The target is the host-nuclease inhibitor Gam family protein from *Staphylococcus aureus*, and the binder is a 69-residue minibinder.

Target sequence: MNDLQERELETFEQDDRFKVTDLDSANWAFKKLDAITTKENEINELANKEIERINEWKDKEVEKLQSGKEYLQSLVIEYFRIQKEQDSKFKLNTPYGKVTARKGSKVIQVSNEQEVIKQLEQRGFDNYVK

Starting binder sequence: QRHAVFPEKAPAPLRALLYELKYQYGLVKFDGDDDDDVDNLGDDDDTYIFIFLYLPNGIKVYAFPANSQ

Co-folded model of the target and the binder:
């Protein structure tokens, strides 16, 4: 916000008796509105830049965790598979998660096609959307 | 206007995704949905077994060949 616009904001703020009664006062009011809009845009631009920087930091931190997460998941799955081969009735259930297994079914029914299409596109399965 | 079209023999990665959509969001249904602890369900032409990892914040689904012991 430049010095001219800052002065316009300062001169307006304390006059409760101001009314728009003619073209001159209307013009003054529009000049104040323009200064307010400019300040709003500046605040939004600065905030958006900081939000973007925070999101970039968040994405990097979360990405660092993905390899460790995938490793632990693979270890749990391997343990389950080994136990299941030794005991066909093996159950893996804990307070923090469980693992189950089933053979696949071939019949597919879609409950919300638009959301399914969105998920297919997000995951790189676009070739199943016609 | 746009439609999701699935082949009768859907690839294992696609079926794994569809199982995730079923269990996380309820967007899809499969035959035998009510019998989730059965090792032998759906053994027609299917050469894959699906393993469901239930975590507090979501579900991860893995596909393995059914013949690999």
């Amino acid at each position: 916000m430049n010095d001219l616009q800052e002065r316009e904001l300062e001169t307006f703020e304390q006059d409760d008796r101001f009314k728009v009664t003619d073209l001159d006062s209307a013009n003054w009011a529009f000049k104040k509105l323009d200064a307010i809009t400019t300040k709003e845009n500046e605040i939004n631009e600065l905030a958006n830049k900081e939000i973007e920087r925070i999101n970039e930091w968040k994405d990097k931190e979360v990405e660092k965790l993905q390899s460790g997460k995938e490793y632990l998941q693979s270890l749990v799955i391997e343990y389950f598979r080994i136990q299941k081969e030794q005991d066909s009735k093996f159950k893996l259930n804990t307070p923090y998660g469980k693992v189950t297994a089933r053979k696949g079914s071939k019949v597919i029914q879609v409950s919300n096609e638009q959301e399914v299409i969105k998920q297919l596109e997000q995951r790189g399965f676009d070739n199943y959307v016609k | 206007q746009r439609h999701a079209v699935f082949p009768e023999k859907a690839p294992a990665p696609l079926r794994a995704l569809l199982y995730e959509l079923k269990y996380q969001y309820g967007l899809v249904k499969f035959d035998g949905d009510d019998d989730d602890d059965v090792d032998n369900l759906g053994d027609d032409d299917d050469t894959y077994i699906f393993i469901f990892l239930y975590l507090p914040n979501g579900i991860k689904v893995y596909a393995f060949p059914a013949n690999s012991q």

The structures and binding effects described here are all computed; however plausible they look, none has been measured.

## Variant 1: K60S

This variant carried K60S, which put a short, neutral serine in place of a long, positively charged lysine on the binder's third strand. It was predicted to bind about as well as the starting design, which therefore remained the best design so far. K60 had only slight contact with the target's Q73, and S60 had no more. Elsewhere, the binder's I51 lost its packing against the target's F80. With so little contact at position 60 before or after, the side chain there probably contributed little to the predicted binding.

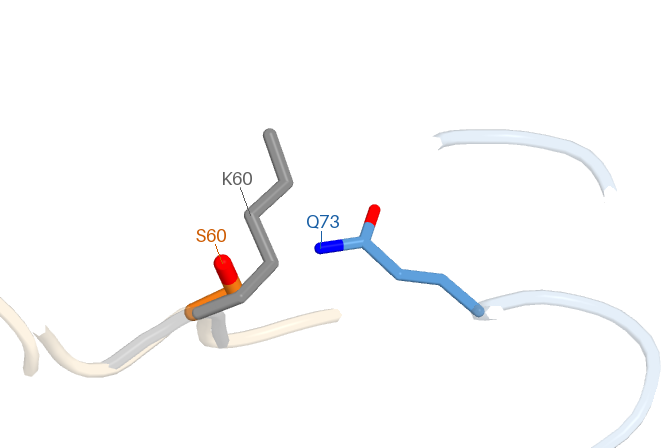
Close-up of K60S near the target's Q73, with the old side chain in gray, the new one in orange and the target in blue. Each close-up shows one of several predicted models, with close polar atoms joined by dashes; the text goes by what most predictions agree on, which may be fewer bonds.

## Variant 2: K29M

The mutation K29M, on the binder's first strand, swapped a charged side chain for an uncharged, oily one of similar length. The variant was inferior by the score, and the starting design stayed in place. K29 had paired with the target's Q109 through backbone-to-backbone hydrogen bonds. For M29 the model gave no reliable placement of the binder, so its new contacts cannot be read. Methionine also has a backbone that could pair in this way, so the known contacts do not explain the loss.

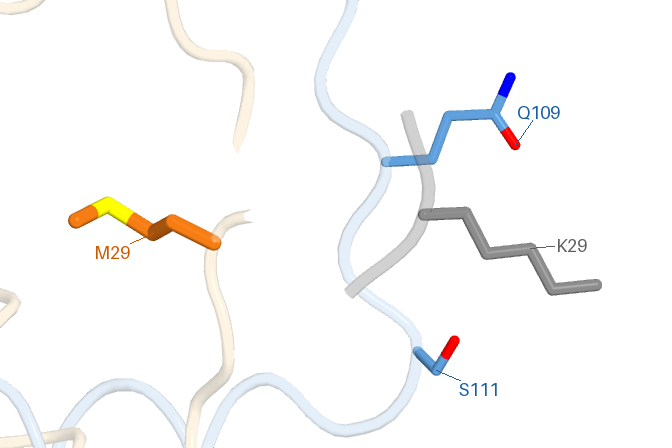
Close-up of K29M beside the target's Q109 and S111, with the variant laid onto the earlier design's pose.

## Variant 3: Y54F

Y54F removed a single hydroxyl group from an aromatic side chain on the binder's second strand. The change was predicted to strengthen binding, and F54 was carried forward in the new best design. Y54 had paired with the target's K98 backbone to backbone, while its side chain packed against K98 and T100. F54 kept the pairing and the packing on K98 but lost the contact with T100. The tyrosine's hydroxyl had no recorded hydrogen bond to the target, so a plausible reading is that the less polar ring suited this spot better.

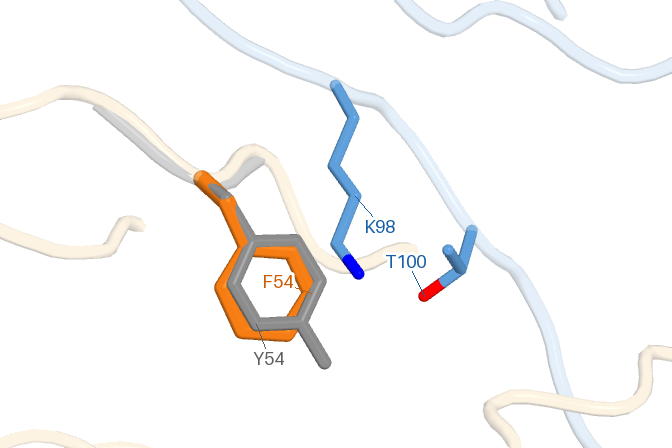
Close-up of Y54F against the target's K98 and T100.

## Variant 4: E8K

In the loop before the binder's first helix, E8K turned a negative charge into a positive one. This variant was inferior by the score, so the design with F54 was kept. E8 had formed a salt bridge with the target's K106; K8 made no lasting contact with the target. Losing that attraction, and placing two positive charges in the same area, probably hurt.

Contacts also shifted nearby. The binder's R15 gained a hydrogen bond to the backbone of G104, L18 packed on I108 and Y19 on R102. In exchange, Y19 lost its hydrogen bond to S105, V28 its packing on V107, and K29 its backbone pairing with I108.

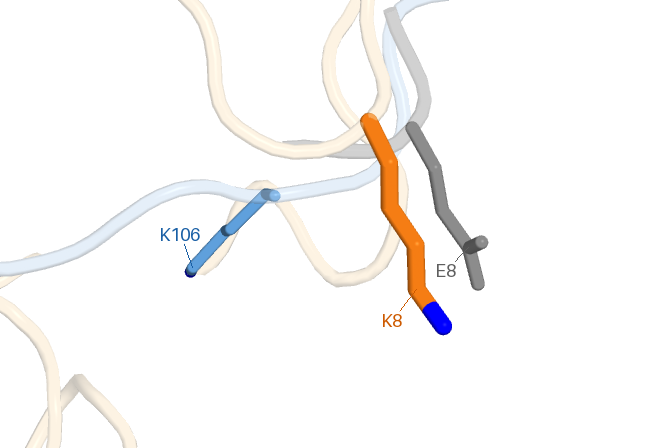
Close-up of E8K near the target's K106.

## Variant 5: L14I/D31Q/D37T

Three mutations came together here: L14I in the first helix, D31Q just after the first strand, and D37T in the acidic loop that follows. Together they were predicted to weaken binding, and the best design so far was unchanged.

I14 still packed against the target's F125 and Y128, as L14 had. Q31 kept its backbone hydrogen bonds to S105 and K106 but lost D31's packing on I108. The largest local change was at position 37, where D37 had made a salt bridge with K98 and packed on T100, while T37 held no steady contact. Two small gains, Y19 on G104 and L21 on V116, did not make up for this. Losing the negative charge of D37 is a likely contributor, but this variant cannot separate the three mutations.

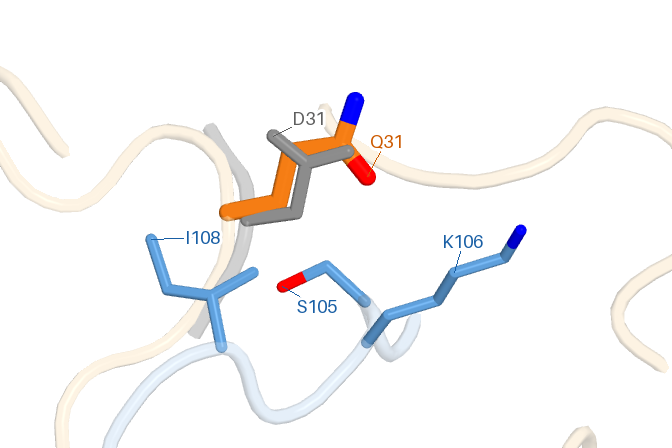
Close-up of D31Q near the target's S105, K106 and I108.

## Variant 6: L21T

L21T replaced an oily leucine in the binder's first helix with a smaller, more polar threonine. The variant was inferior by the score and was not carried forward. L21 had packed against the target's Q119, whereas T21 only grazed V116 and Q119. The binder's Y25 moved onto Q119, and the backbones of G26 and L27 gained hydrogen bonds to S111. Against that, Y19 lost its hydrogen bond to S105, and the side chain of D46 lost one to the backbone of G104. The smaller side chain probably filled this part of the interface less well.

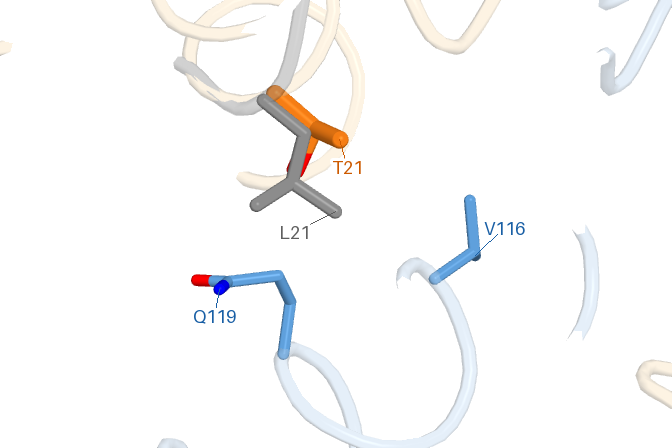
Close-up of L21T near the target's V116 and Q119.

## Variant 7: L53Q

L53Q placed a polar, uncharged side chain where the binder's second strand had carried an oily one. By the score it was far superior, and Q53 joined F54 in the new best design.

L53 had packed on the target's Q73, while Q53 had only light contact with Y96 and G97. Elsewhere, F6 gained packing on V107, Y19 on R102, and the backbone of G26 a hydrogen bond to S111. Y19 gave up its hydrogen bonds to S105, and V28 its packing on V107. This exchange does not account for so large a predicted gain. One possibility is that a polar side chain simply suits a position with so little to pack against.

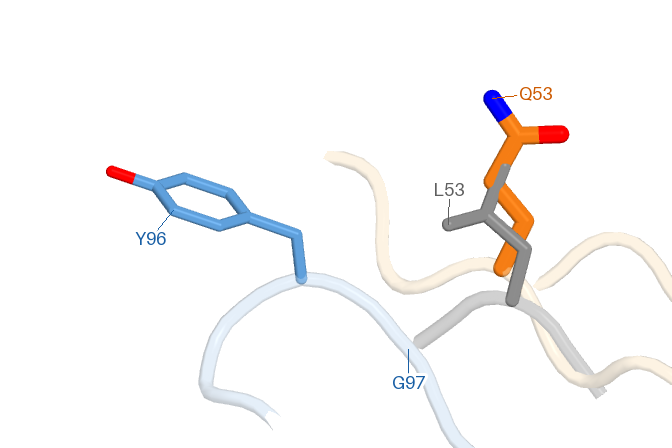
Close-up of L53Q near the target's Y96 and G97, with the old binder laid onto the new pose.

## Variant 8: P13E

At the start of the binder's first helix, P13E exchanged a rigid, uncharged proline for a negatively charged glutamate. The predicted binding was essentially unchanged, and the best design so far kept P13. Both P13 and E13 packed against the target's F125. The only other recorded change was the loss of a hydrogen bond from the backbone of D34 to R102. The shared contact with F125 may be why the swap made so little difference.

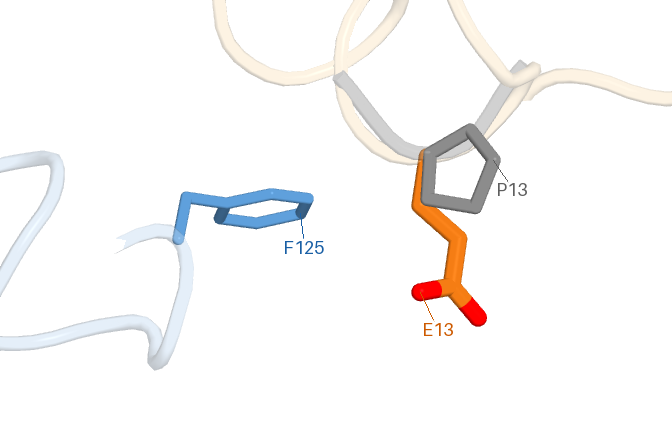
Close-up of P13E against the target's F125.

## Variant 9: L14V/D46R/I51Y

This variant combined L14V in the first helix, D46R in the loop before the second strand, and I51Y within that strand. It was far inferior by the score, and the design with Q53 and F54 was retained.

Beforehand, L14 had packed on the target's F125 and Y128, D46 had paired with G104 backbone to backbone, and I51 had packed on Q73 and I77. The variant had no dependable predicted placement, so what replaced these contacts is unknown. D46R put a positive charge near a stretch of the target that already holds R102, K103 and K106, which may have contributed. The three mutations were not tested apart, so none can be blamed alone.

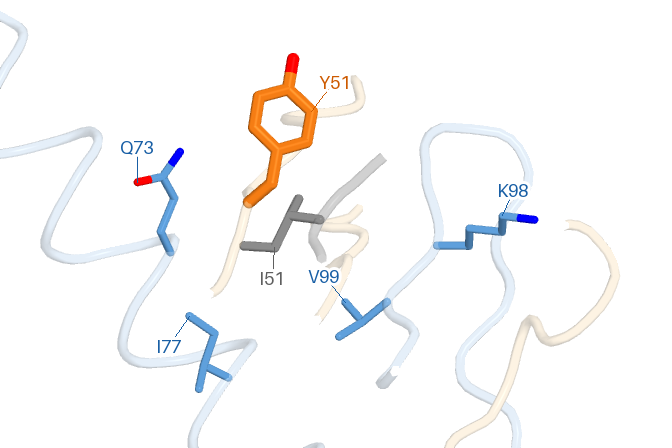
Close-up of I51Y near the target's Q73, I77, K98 and V99, with the variant laid onto the earlier design's pose.

## Variant 10: P13E/R15L/L17F

P13E returned, now with R15L and L17F, all in the binder's first helix. The combination was predicted to strengthen binding, and all three mutations were carried forward.

E13 packed on the target's F125, as P13 had. R15 had packed on G104 and used its side chain to hydrogen bond to the backbone of S105; L15 kept only the packing. L17 had touched L120, R123 and F125, and F17 reached those three plus Q119. Around them, F6 moved its packing from V107 to I108, L18 gained packing on I108 and F30 on K106, while K29 lost its pairing and packing with I108.

P13E alone had made no difference to this same design, so the gain probably came from R15L, L17F or the combination. The broader contact of the larger aromatic ring is one plausible reason.

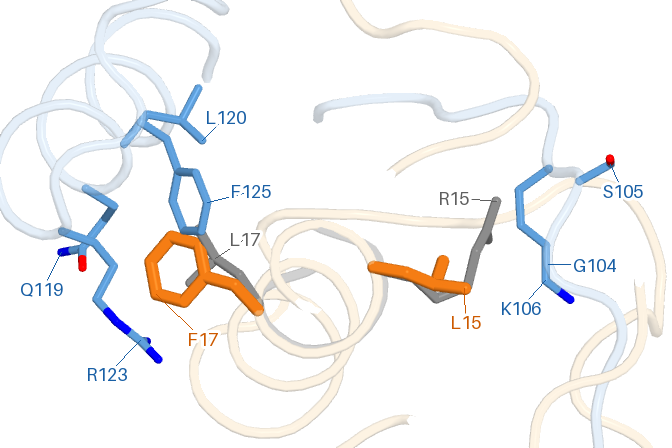
Close-up of L17F and R15L near the target's G104, S105, K106, Q119, L120, R123 and F125.

## Variant 11: L27V/D39N/F64Y

Here L27V trimmed an oily side chain ahead of the first strand, D39N removed a negative charge from the acidic loop, and F64Y added a hydroxyl on the third strand. Overall, the score barely distinguished this variant from its parent, which remained the best design so far.

V27 kept the backbone pairing with the target's S111 and the packing on E115 and V116, and added another backbone hydrogen bond to S111 and packing on N112. N39 still packed on S88 but lost D39's salt bridge and packing with K89. Y64 kept F64's packing on Q73 and I77 and gained a hydrogen bond to Q73. Y25 also packed on Q119. The new contacts may have offset the lost charge pair, though the individual effects are unknown.

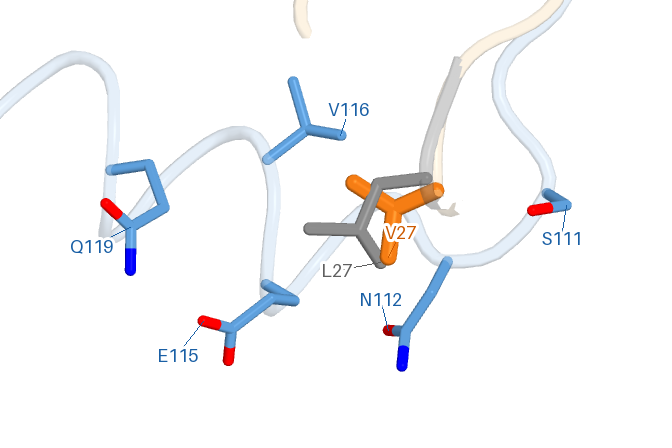
Close-up of L27V near the target's S111, N112, E115, V116 and Q119.

## Variant 12: K9R

K9R, in the loop before the first helix, changed one positively charged side chain for another. Predicted binding stayed level, and K9 was kept. Both residues had only marginal contact with the target's S105. With the charge conserved and so little contact, a neutral result is unsurprising.

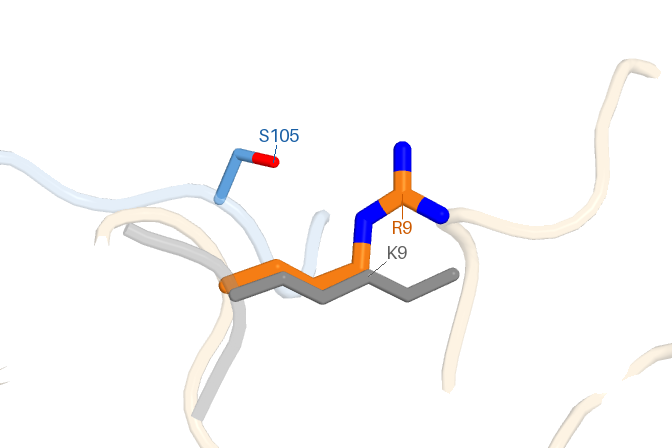
Close-up of K9R near the target's S105.

## Variant 13: K60R

Position 60 on the third strand was revisited with K60R, which preserved the positive charge. The variant was neither superior nor inferior by the score to any meaningful degree, so K60 stayed. K60 sat close to the target's R123, a pairing of like charges, and R60 did the same. The unchanged charge probably explains the unchanged prediction.

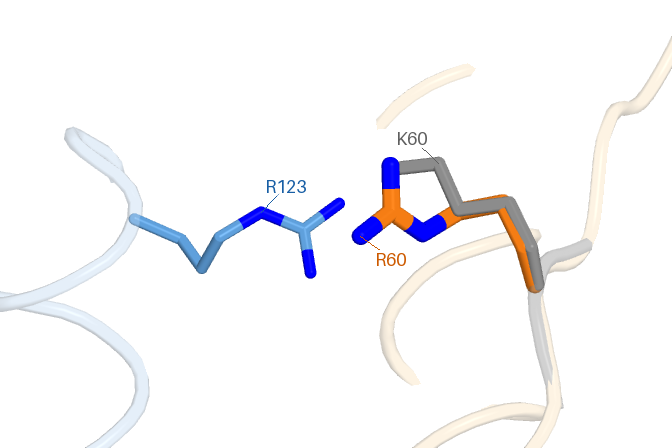
Close-up of K60R near the target's R123.

## Variant 14: D36E

D36E lengthened an acidic side chain in the binder's long loop by one carbon. It was predicted to bind about equally well, and D36 was retained. Both versions only skimmed the target's A101 and R102. Nearby, Y19 gained packing on K106 and D37 a salt bridge with R102, without a visible benefit in the score. The conserved negative charge fits the flat result.

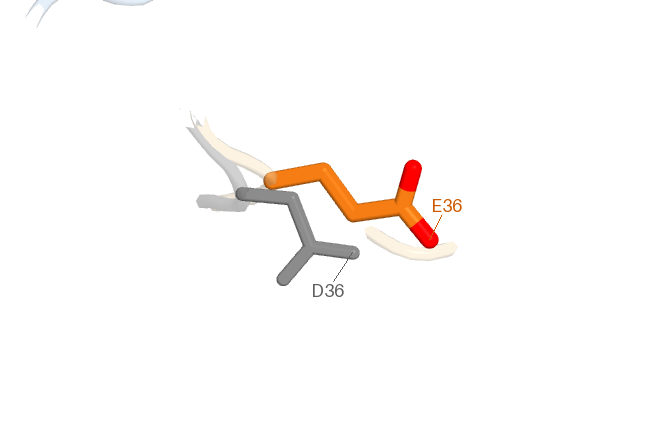
Close-up of D36E, where no target residue lies close enough to be drawn.

## Variant 15: H3E

Near the binder's start, H3E replaced histidine with a negatively charged glutamate. The score showed no clear difference, and H3 remained. H3 had hydrogen bonded to the target's E113, packed on it, and paired with K130 backbone to backbone. E3 kept the pairing with K130 but placed a negative charge near E113, which is also negative. That might have been expected to cost something; the contacts do not show why it did not.

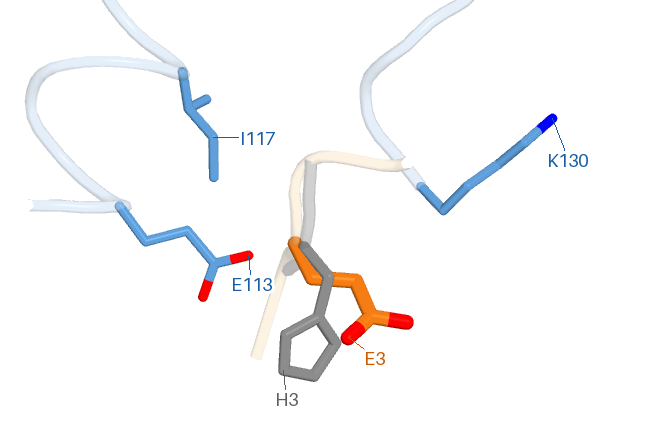
Close-up of H3E near the target's E113, I117 and K130.

## Variant 16: V38L

V38L enlarged an oily side chain in the loop before the second strand. Predicted binding was about the same, so V38 was kept. Both residues made a backbone hydrogen bond to the target's K84, paired with A101 backbone to backbone, and packed on A101, R102 and K103. Next door, D37 gained a salt bridge with K84, packing on T100 and a hydrogen bond to the backbone of A101, but lost its hydrogen bond to T100; L41 lost its packing on K84. Since the contacts at position 38 were all preserved, the extra bulk probably offered little new.

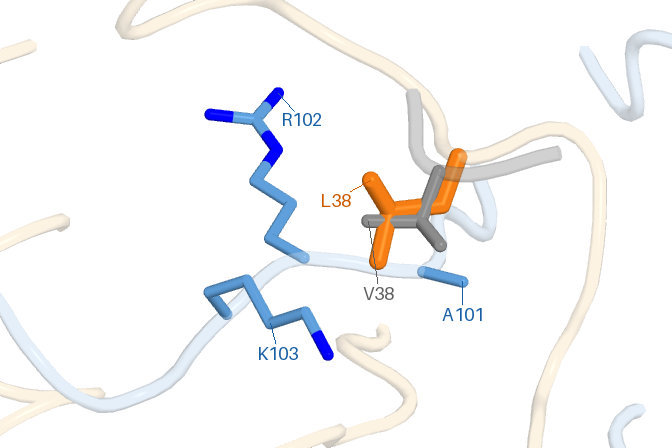
Close-up of V38L against the target's A101, R102 and K103.

## The best design

The overall best design carried P13E, R15L, L17F, L53Q and Y54F. By the score it was far superior to the starting design.

Best binder sequence: QRHAVFPEKAPAELLAFLYELKYQYGLVKFDGDDDDDVDNLGDDDDTYIFIFQFLPNGIKVYAFPANSQ

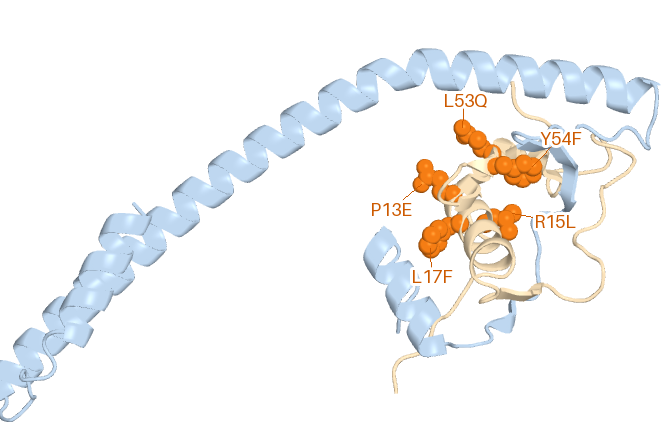
The whole final complex, with the target in pale blue, the binder in pale orange and the side chains that differ from the start as orange spheres.

## What this target wants from a binder

The predictions favor an oily, partly aromatic face on the binder's first helix. L14, F17, L18 and L21 cover the target's I108, Q119, L120, R123, F125 and Y128. Shrinking L21 to a polar threonine was predicted to weaken binding; F17 came with a gain, though R15L may share the credit. Position 13 accepted proline or glutamate.

The second strand runs along the target's 96–102 stretch through backbone pairing, with I49 and I51 packed toward Q73, I77, F80 and R81. On this strand, the predictions favor phenylalanine over tyrosine at 54 and, more strongly, glutamine over leucine at 53. On the first strand, they favor keeping K29, for reasons still unclear.

The target's many lysines and arginines call for acidic partners. In the final model, D35, D37, D39 and D44 pair with R102, K91, K89 and K103, and E20 pairs with R123. Reversing the charge at E8 was predicted to weaken binding. Losing the charge at D37, or reversing it at D46, appeared only in inferior combinations, so caution there is sensible but unproven. D39N was tolerated alongside two other mutations.

Positions 3, 9, 36, 38 and 60 tolerated the changes tried, so they look like poor places to seek large predicted gains, though other substitutions remain untested.